Client: The target is bL12, a protein of the bacterial large ribosomal subunit. What site does this 86-residue minibinder face?

Target: MATDAPVREFSQKVKELGDAIVSLPLKEVKELNDYLEIVHGIKPAAGAVMVAGGPMAGGGAGGEAAAQQEKTEFDVILENFGANKLKVITAVRTLIPGISLADAKKLVEGAPSKIKEGVSKEEAQKAKEALEKEGATVSIK

Starting binder: SRRRAMRRELERFREVYGADLPDELVEELVEAVDNEPLRNTAAEMQAEDMREEALARGASPEEAGRAYARTLLQMRAMFRRALQQQ

Folding the sequences together gives this model.
Amino acid sequence: MATDAPVREFSQKVKELGDAIVSLPLKEVKELNDYLEIVHGIKPAAGAVMVAGGPMAGGGAGGEAAAQQEKTEFDVILENFGANKLKVITAVRTLIPGISLADAKKLVEGAPSKIKEGVSKEEAQKAKEALEKEGATVSIK
Amino acid sequence: SRRRAMRRELERFREVYGADLPDELVEELVEAVDNEPLRNTAAEMQAEDMREEALARGASPEEAGRAYARTLLQMRAMFRRALQQQ
């Protein structure tokens, strides 16, 4: 009896799939992740970063959520346009597709103003970085 | 270079068409020659400035609208010429 600690059993099918997955090139890992998400609605668990091909894969069995509930909607506030209004207006028009020149100009000249509302943290951070690259002062709230 | 071509076209535009392009705008367009959104915004802002100036001089809304359209087309043509450099 060679079982002083039961290792989790895996069916032959699971073992074959697991071995195949670890042998995939990075390109195919990314494609598999996209397929699972698009076709089956399955997102990788937090820390399951197969596309990085790194040790983060060891955390891939973790549950989706940290138990911690974080704010999921953010507002991007242009505090001032800084030294170059043209560049900031241009960035706003890129960040808000379809906005008229008149409206973009109003937002920039009327700082502090809300550029984006109710967006993800990543989207808010990208917008902030794009505006700060042009010399603006931006906050996320 | 495309930056030199852009500078030549902007200087020609100012001289030939009597356009009041601020030196600061010229330098930004030359510096950011590959930035299409910036060029589009600058052209629209300049065209709006020309429309407003026409209205301030007493032009009709129709004449001011033509000033807008002419300025926009001229600037787009100028950008196209400058960007066709190797």

Consultant: A mostly helical patch, where target L86, I89 and L101 lie among polar and charged side chains. Here, residues numbered 83 and above are the target's, and lower numbers are the binder's. All structures and outcomes are computed predictions, not measurements, and real binding may differ. Each design is compared with the parent, the best so far.

Client: What does E28G+L38A+E44P do?

Consultant: E28, on binder helix 2, hydrogen-bonds to target N84. On helix 3, L38 rests against L86, K87 and T90, and E44 forms a salt bridge with R93. Predicted affinity falls, and no reliable pose emerges. Lost side-chain contacts could contribute, as could helix disruption by glycine and proline.

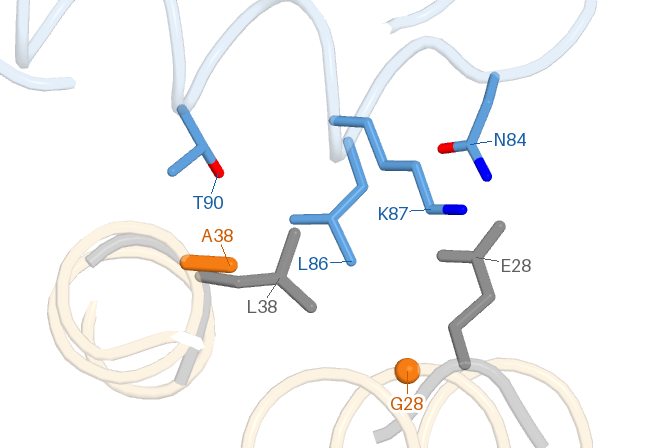
L38A and E28G overlaid on the parent's pose near target N84, L86 and K87, with old side chains gray, new ones orange and target residues blue. Only one of the repeated predictions is pictured each time, with dashes for its possible hydrogen bonds; the description keeps to bonds found in a majority of the models.

Client: And P37G+E44D?

Consultant: P37, on helix 3, grazes target T90 and T94, while E44 pairs with R93. This design ranks lower, with its placement uncertain. Aspartate keeps the charge but may lack the reach, and glycine may loosen the helix.

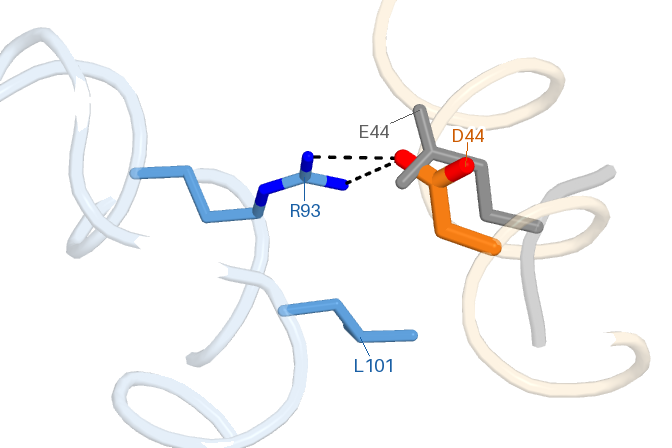
E44D beside target R93 and L101.

Client: What about L38I+T41Q+M45Y?

Consultant: L38 and T41 both touch target L86, T41 hydrogen-bonds to T90 and R93, and M45 lies against I89 and L101. The design scores below the parent and has no dependable pose. Reshaping so much of helix 3 may spoil its fit, but no single substitution can be blamed.

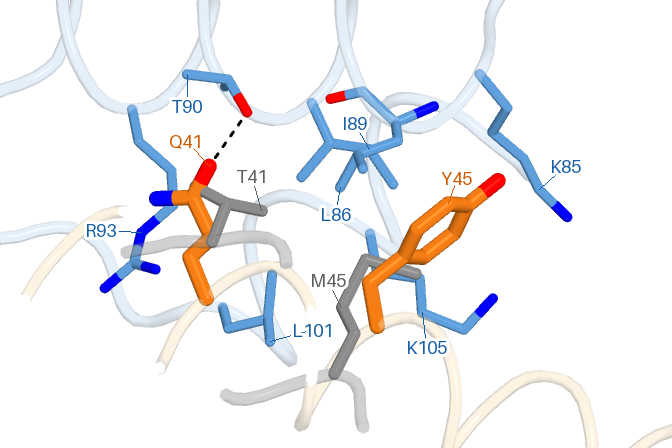
M45Y and T41Q among target L86, I89, T90, R93 and L101.

Client: How does L38P+E44Q fare?

Consultant: L38 covers target L86, K87 and T90, and E44 offsets the charge of R93. Predicted affinity decreases, leaving no clear binding mode. Proline probably distorts helix 3, and neutral glutamine cannot form a salt bridge.

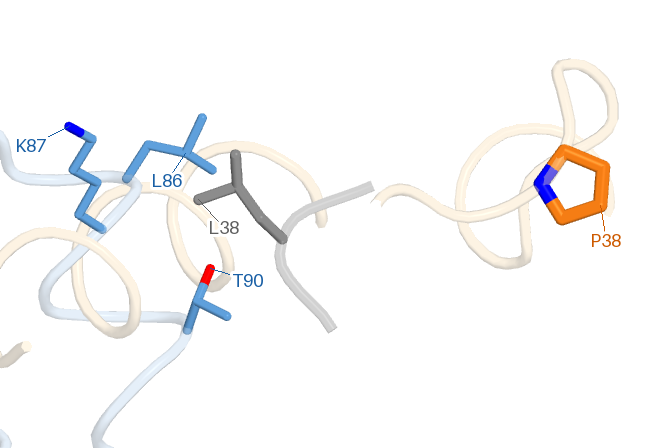
L38P overlaid on the parent's pose near target L86, K87 and T90.

Client: What happens with E28F+N40S?

Consultant: E28 bonds to target N84, while N40 on helix 3 only brushes R93. The pair is predicted to destabilize the complex, and the pose is unresolved. Phenylalanine may be too bulky or nonpolar beside N84.

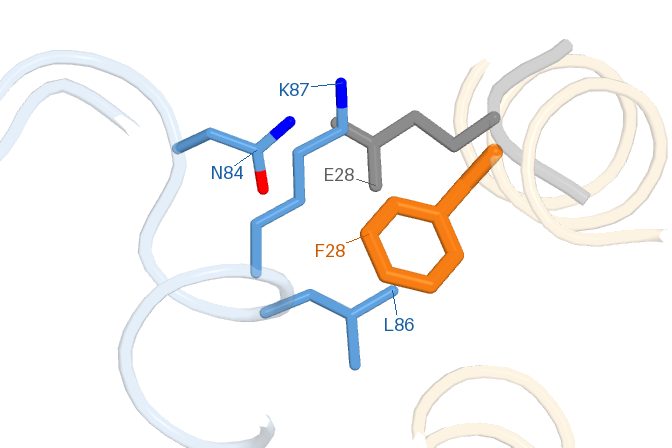
E28F overlaid on the parent's pose near target N84, L86 and K87.

Client: And L38A+E44L+M45R?

Consultant: L38 and M45 meet the target's hydrophobic L86, I89 and L101, and E44 meets R93. The design ranks lower, without a trustworthy pose. Removing an acid and adding arginine plausibly suits this lysine- and arginine-rich surface poorly.

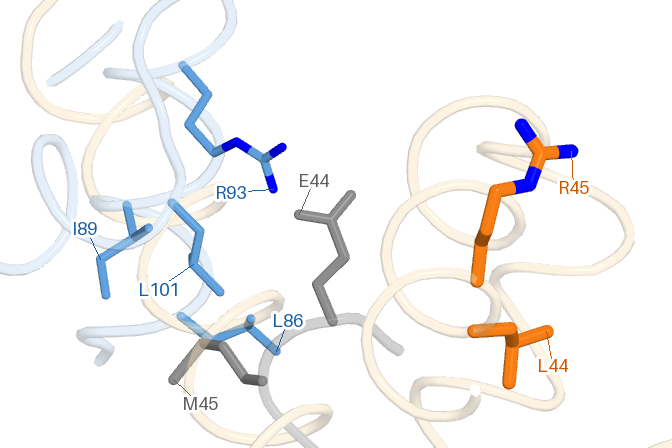
M45R and E44L overlaid on the parent's pose near target I89, R93 and L101.

Client: What of P37E+L38H?

Consultant: P37 lightly touches target T90 and T94, while L38 sits against L86, K87 and T90. Predicted affinity falls, and the new contacts are uncertain. Polar histidine may replace leucine poorly, although its effect is not isolated.

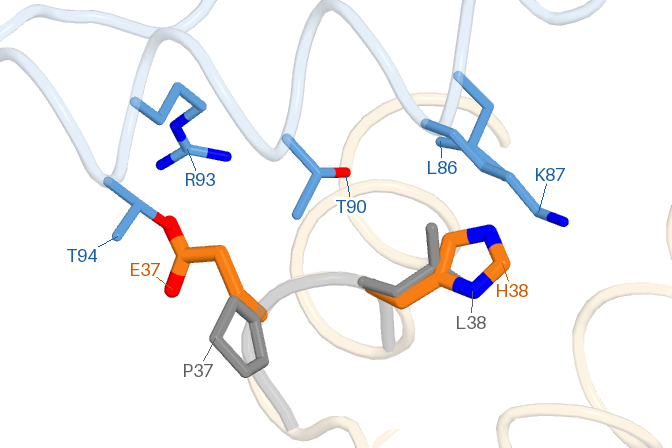
L38H and P37E overlaid on the parent's pose near target L86, K87, T90 and T94.

Client: How about L25M+E28N+M45Y?

Consultant: L25 on helix 2 skims target L86, E28 bonds to N84, and M45 contacts I89 and L101. Predicted affinity rises, and this becomes the parent. Y45 lies against K85, L86, I89 and K105 and hydrogen-bonds to K85 and E109. N28 now meets L86, which M25 still only skims.

Elsewhere, binder E31 and D49 gain salt bridges to K87 and K105 respectively, and E48 reaches L101, while T41 and A42 lose their packing against L86. Tyrosine plausibly suits a hydrophobic patch with a polar rim, offering both a ring and a hydroxyl. Yet M45Y also appears in a lower-ranking design, so its neighbors seem to matter.

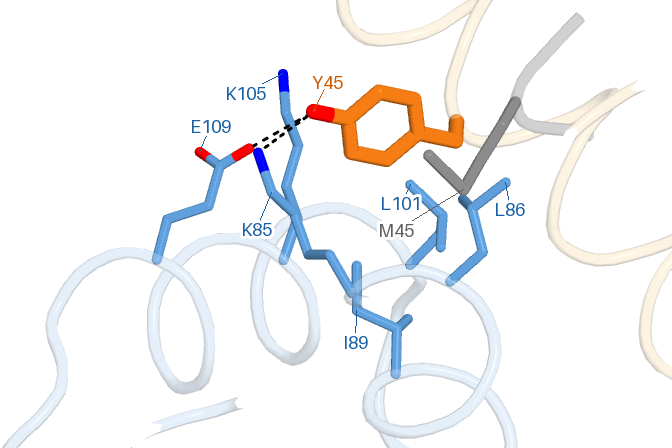
M45Y among target K85, L86, I89, K105 and E109.

Client: From that parent, what does E31N+L38I+D49G do?

Consultant: E31 on helix 2 pairs with target K87, D49 on helix 3 pairs with K105, and L38 touches L86 and K87. Predicted affinity falls sharply, with no reliable pose. Losing both acids probably costs attraction to the lysines, and isoleucine's branching may fit poorly.

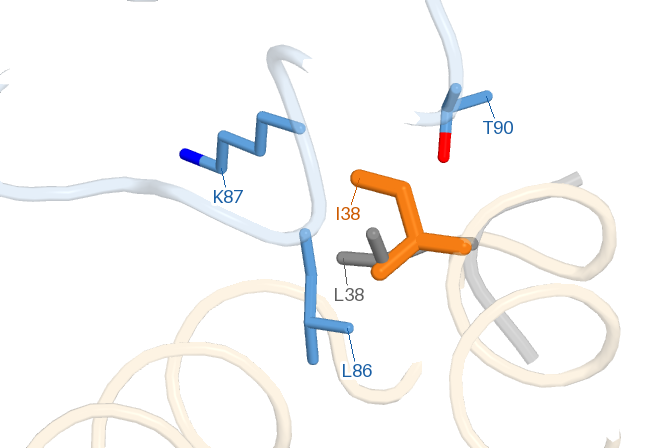
L38I beside target L86, K87 and T90.

Client: And N28V+L38E+E44I?

Consultant: N28 and L38 contact target L86, while E44 pairs with R93 and touches L101. This scores far below the parent and cannot be placed with confidence. A charge beside L86 may be costly, as may removing the partner of R93.

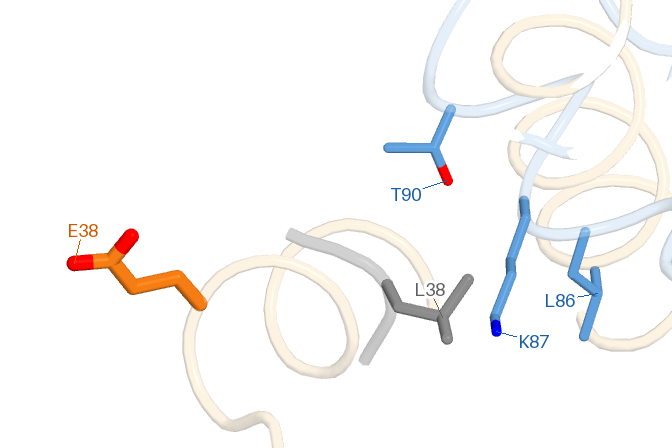
L38E overlaid on the parent's pose near target L86, K87 and T90.

Client: What about D23P+P37E+E48V?

Consultant: D23 on helix 2 has no persistent target contact, P37 grazes T90, and E48 on helix 3 rests against L101 and A102. The design ranks higher and becomes the parent. P23 makes no steady contact either, E37 settles against T90, and V48 keeps L101 and A102. Binder N28 gains contact with N84 and hydrogen bonds to the backbone of A83 and K85, while L38 loses its packing with L86 and T41 its bond to R93.

Valine may suit its nonpolar neighbors better than glutamate, and replacing P37 may let helix 3 adjust. The contributions cannot be separated.

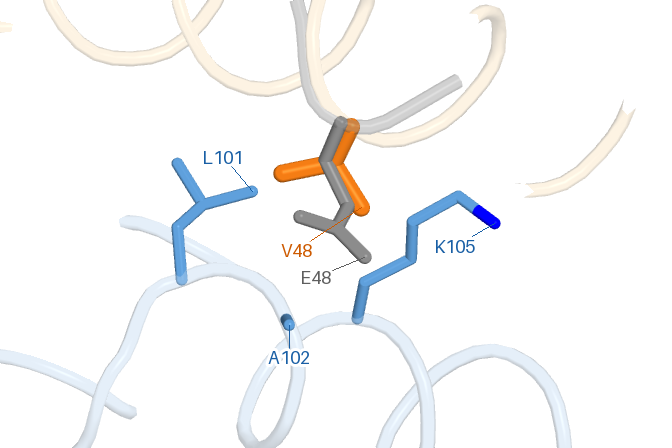
E48V beside target L101, A102 and K105.

Client: How does L38V+A42E+E52D compare?

Consultant: Along helix 3, L38 contacts target K87, A42 brushes L86, and E52 forms a salt bridge with K105. Predicted affinity decreases greatly, and no clear pose remains. The shorter side chains may fall short of their partners, while E42 would put a charge near L86.

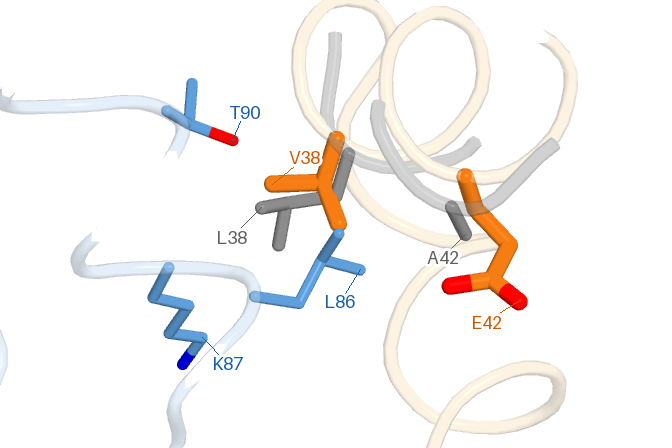
L38V and A42E near target L86, K87 and T90.

Client: And E27R+A42G?

Consultant: E27 on helix 2 makes no lasting target contact, and A42 just reaches L86. The design ranks far lower, with its placement uncertain. The contacts do not explain this, though reversing a charge may weaken attraction to the basic site.

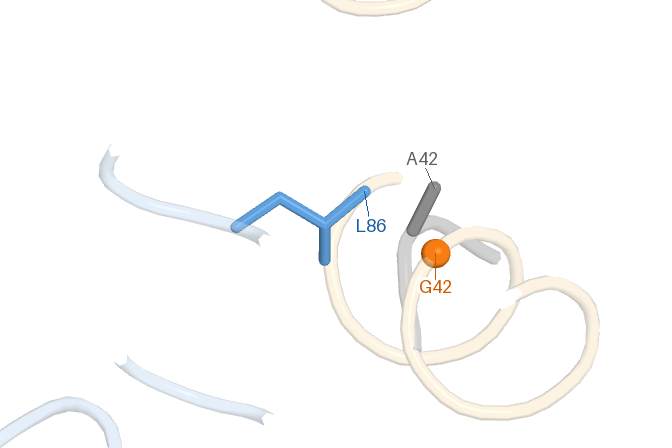
A42G beside target L86.

Client: What does T41V+A42G give?

Consultant: T41 hydrogen-bonds to target T90, and A42 grazes L86. The pair is predicted to stabilize the complex and is carried forward. V41 gives up that bond and lightly touches L86, I89, T90, R93 and L101. G42 still grazes L86, and binder L38 regains its packing there. Valine may suit this partly hydrophobic spot better than threonine. Since both designs share A42G, the contrast with the previous one points to T41V helping, E27R hurting, or both.

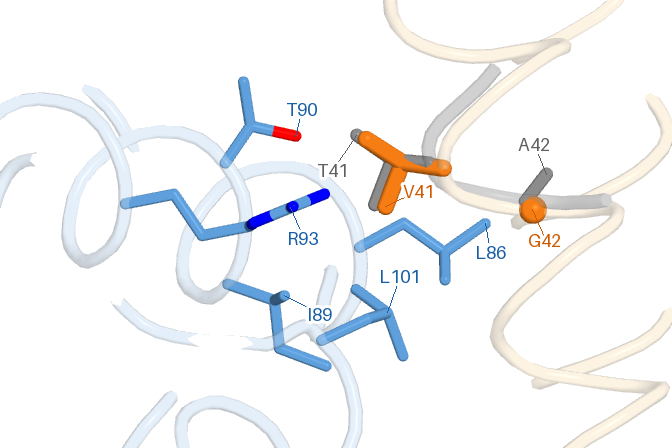
T41V and A42G among target L86, I89, T90, R93 and L101.

Client: What about G42A+Y45M+D49E?

Consultant: G42 skims target L86, Y45 bonds to K85 and E109 amid broad packing, and D49 pairs with K105. Predicted affinity falls steeply, without a dependable pose. Losing tyrosine's ring and hydroxyl is a likely cause, though the other substitutions may contribute.

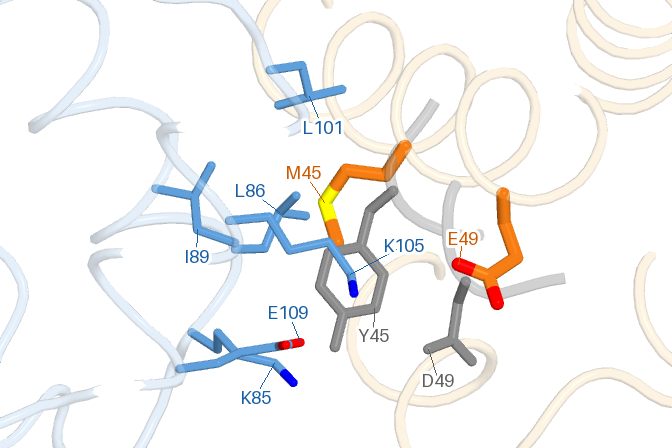
Y45M and D49E near target K85, I89, K105 and E109.

Client: And M25Q+E44M+D49L?

Consultant: In this parent, M25 lies against target K85 and L86, E44 touches L101, and D49 forms its salt bridge with K105. The design scores far below the parent, and its pose is unresolved. Leucine cannot pair with lysine's charge, and glutamine probably covers L86 less well.

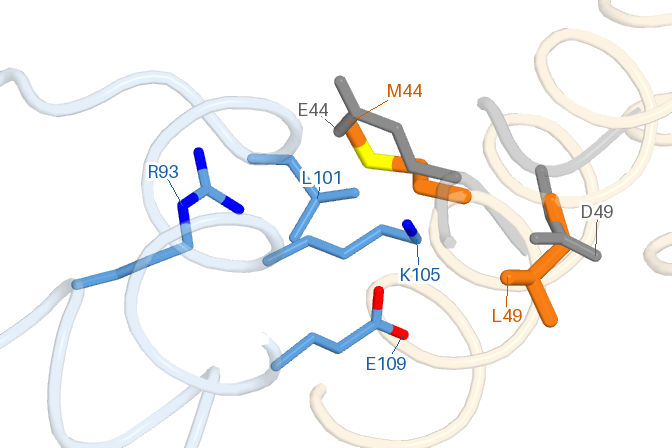
E44M and D49L near target R93, L101, K105 and E109.

Client: Which design is best overall?

Consultant: The one carrying D23P+L25M+E28N+P37E+T41V+A42G+M45Y+E48V. It ranks far higher than the start, with a confidently predicted interface.

Final binder: SRRRAMRRELERFREVYGADLPPEMVENLVEAVDNEELRNVGAEYQAVDMREEALARGASPEEAGRAYARTLLQMRAMFRRALQQQ

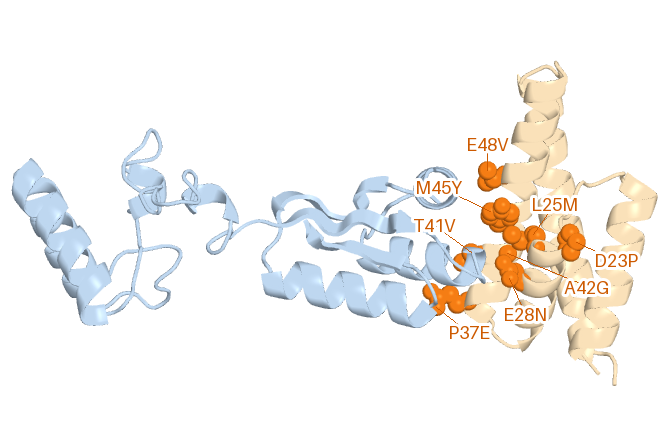
The whole final complex, with the target pale blue, the binder pale orange and side chains that differ from the start as orange spheres.

Client: So what does this target want from a binder?

Consultant: The predictions favor a hydrophobic center with polar and acidic edges. Binder M25, L29 and L38 cover target L86, while Y45 lies against I89 and bonds to K85 and E109. Small nonpolar side chains appear to suit positions 41 and 48, and the amide of N28 reaches the target backbone. Around them, E31 pairs with K87, D49 and E52 pair with K105, and E37 and E44 rest against T90 and L101 respectively.

The predictions disfavor removing the lysine-pairing acids, adding arginine, placing charge at 38 or 42, and putting proline at 38 or 44. Every design replacing L38 or E44 ranks lower, so both are worth keeping. Because the substitutions always come in groups, each of these preferences remains an inference.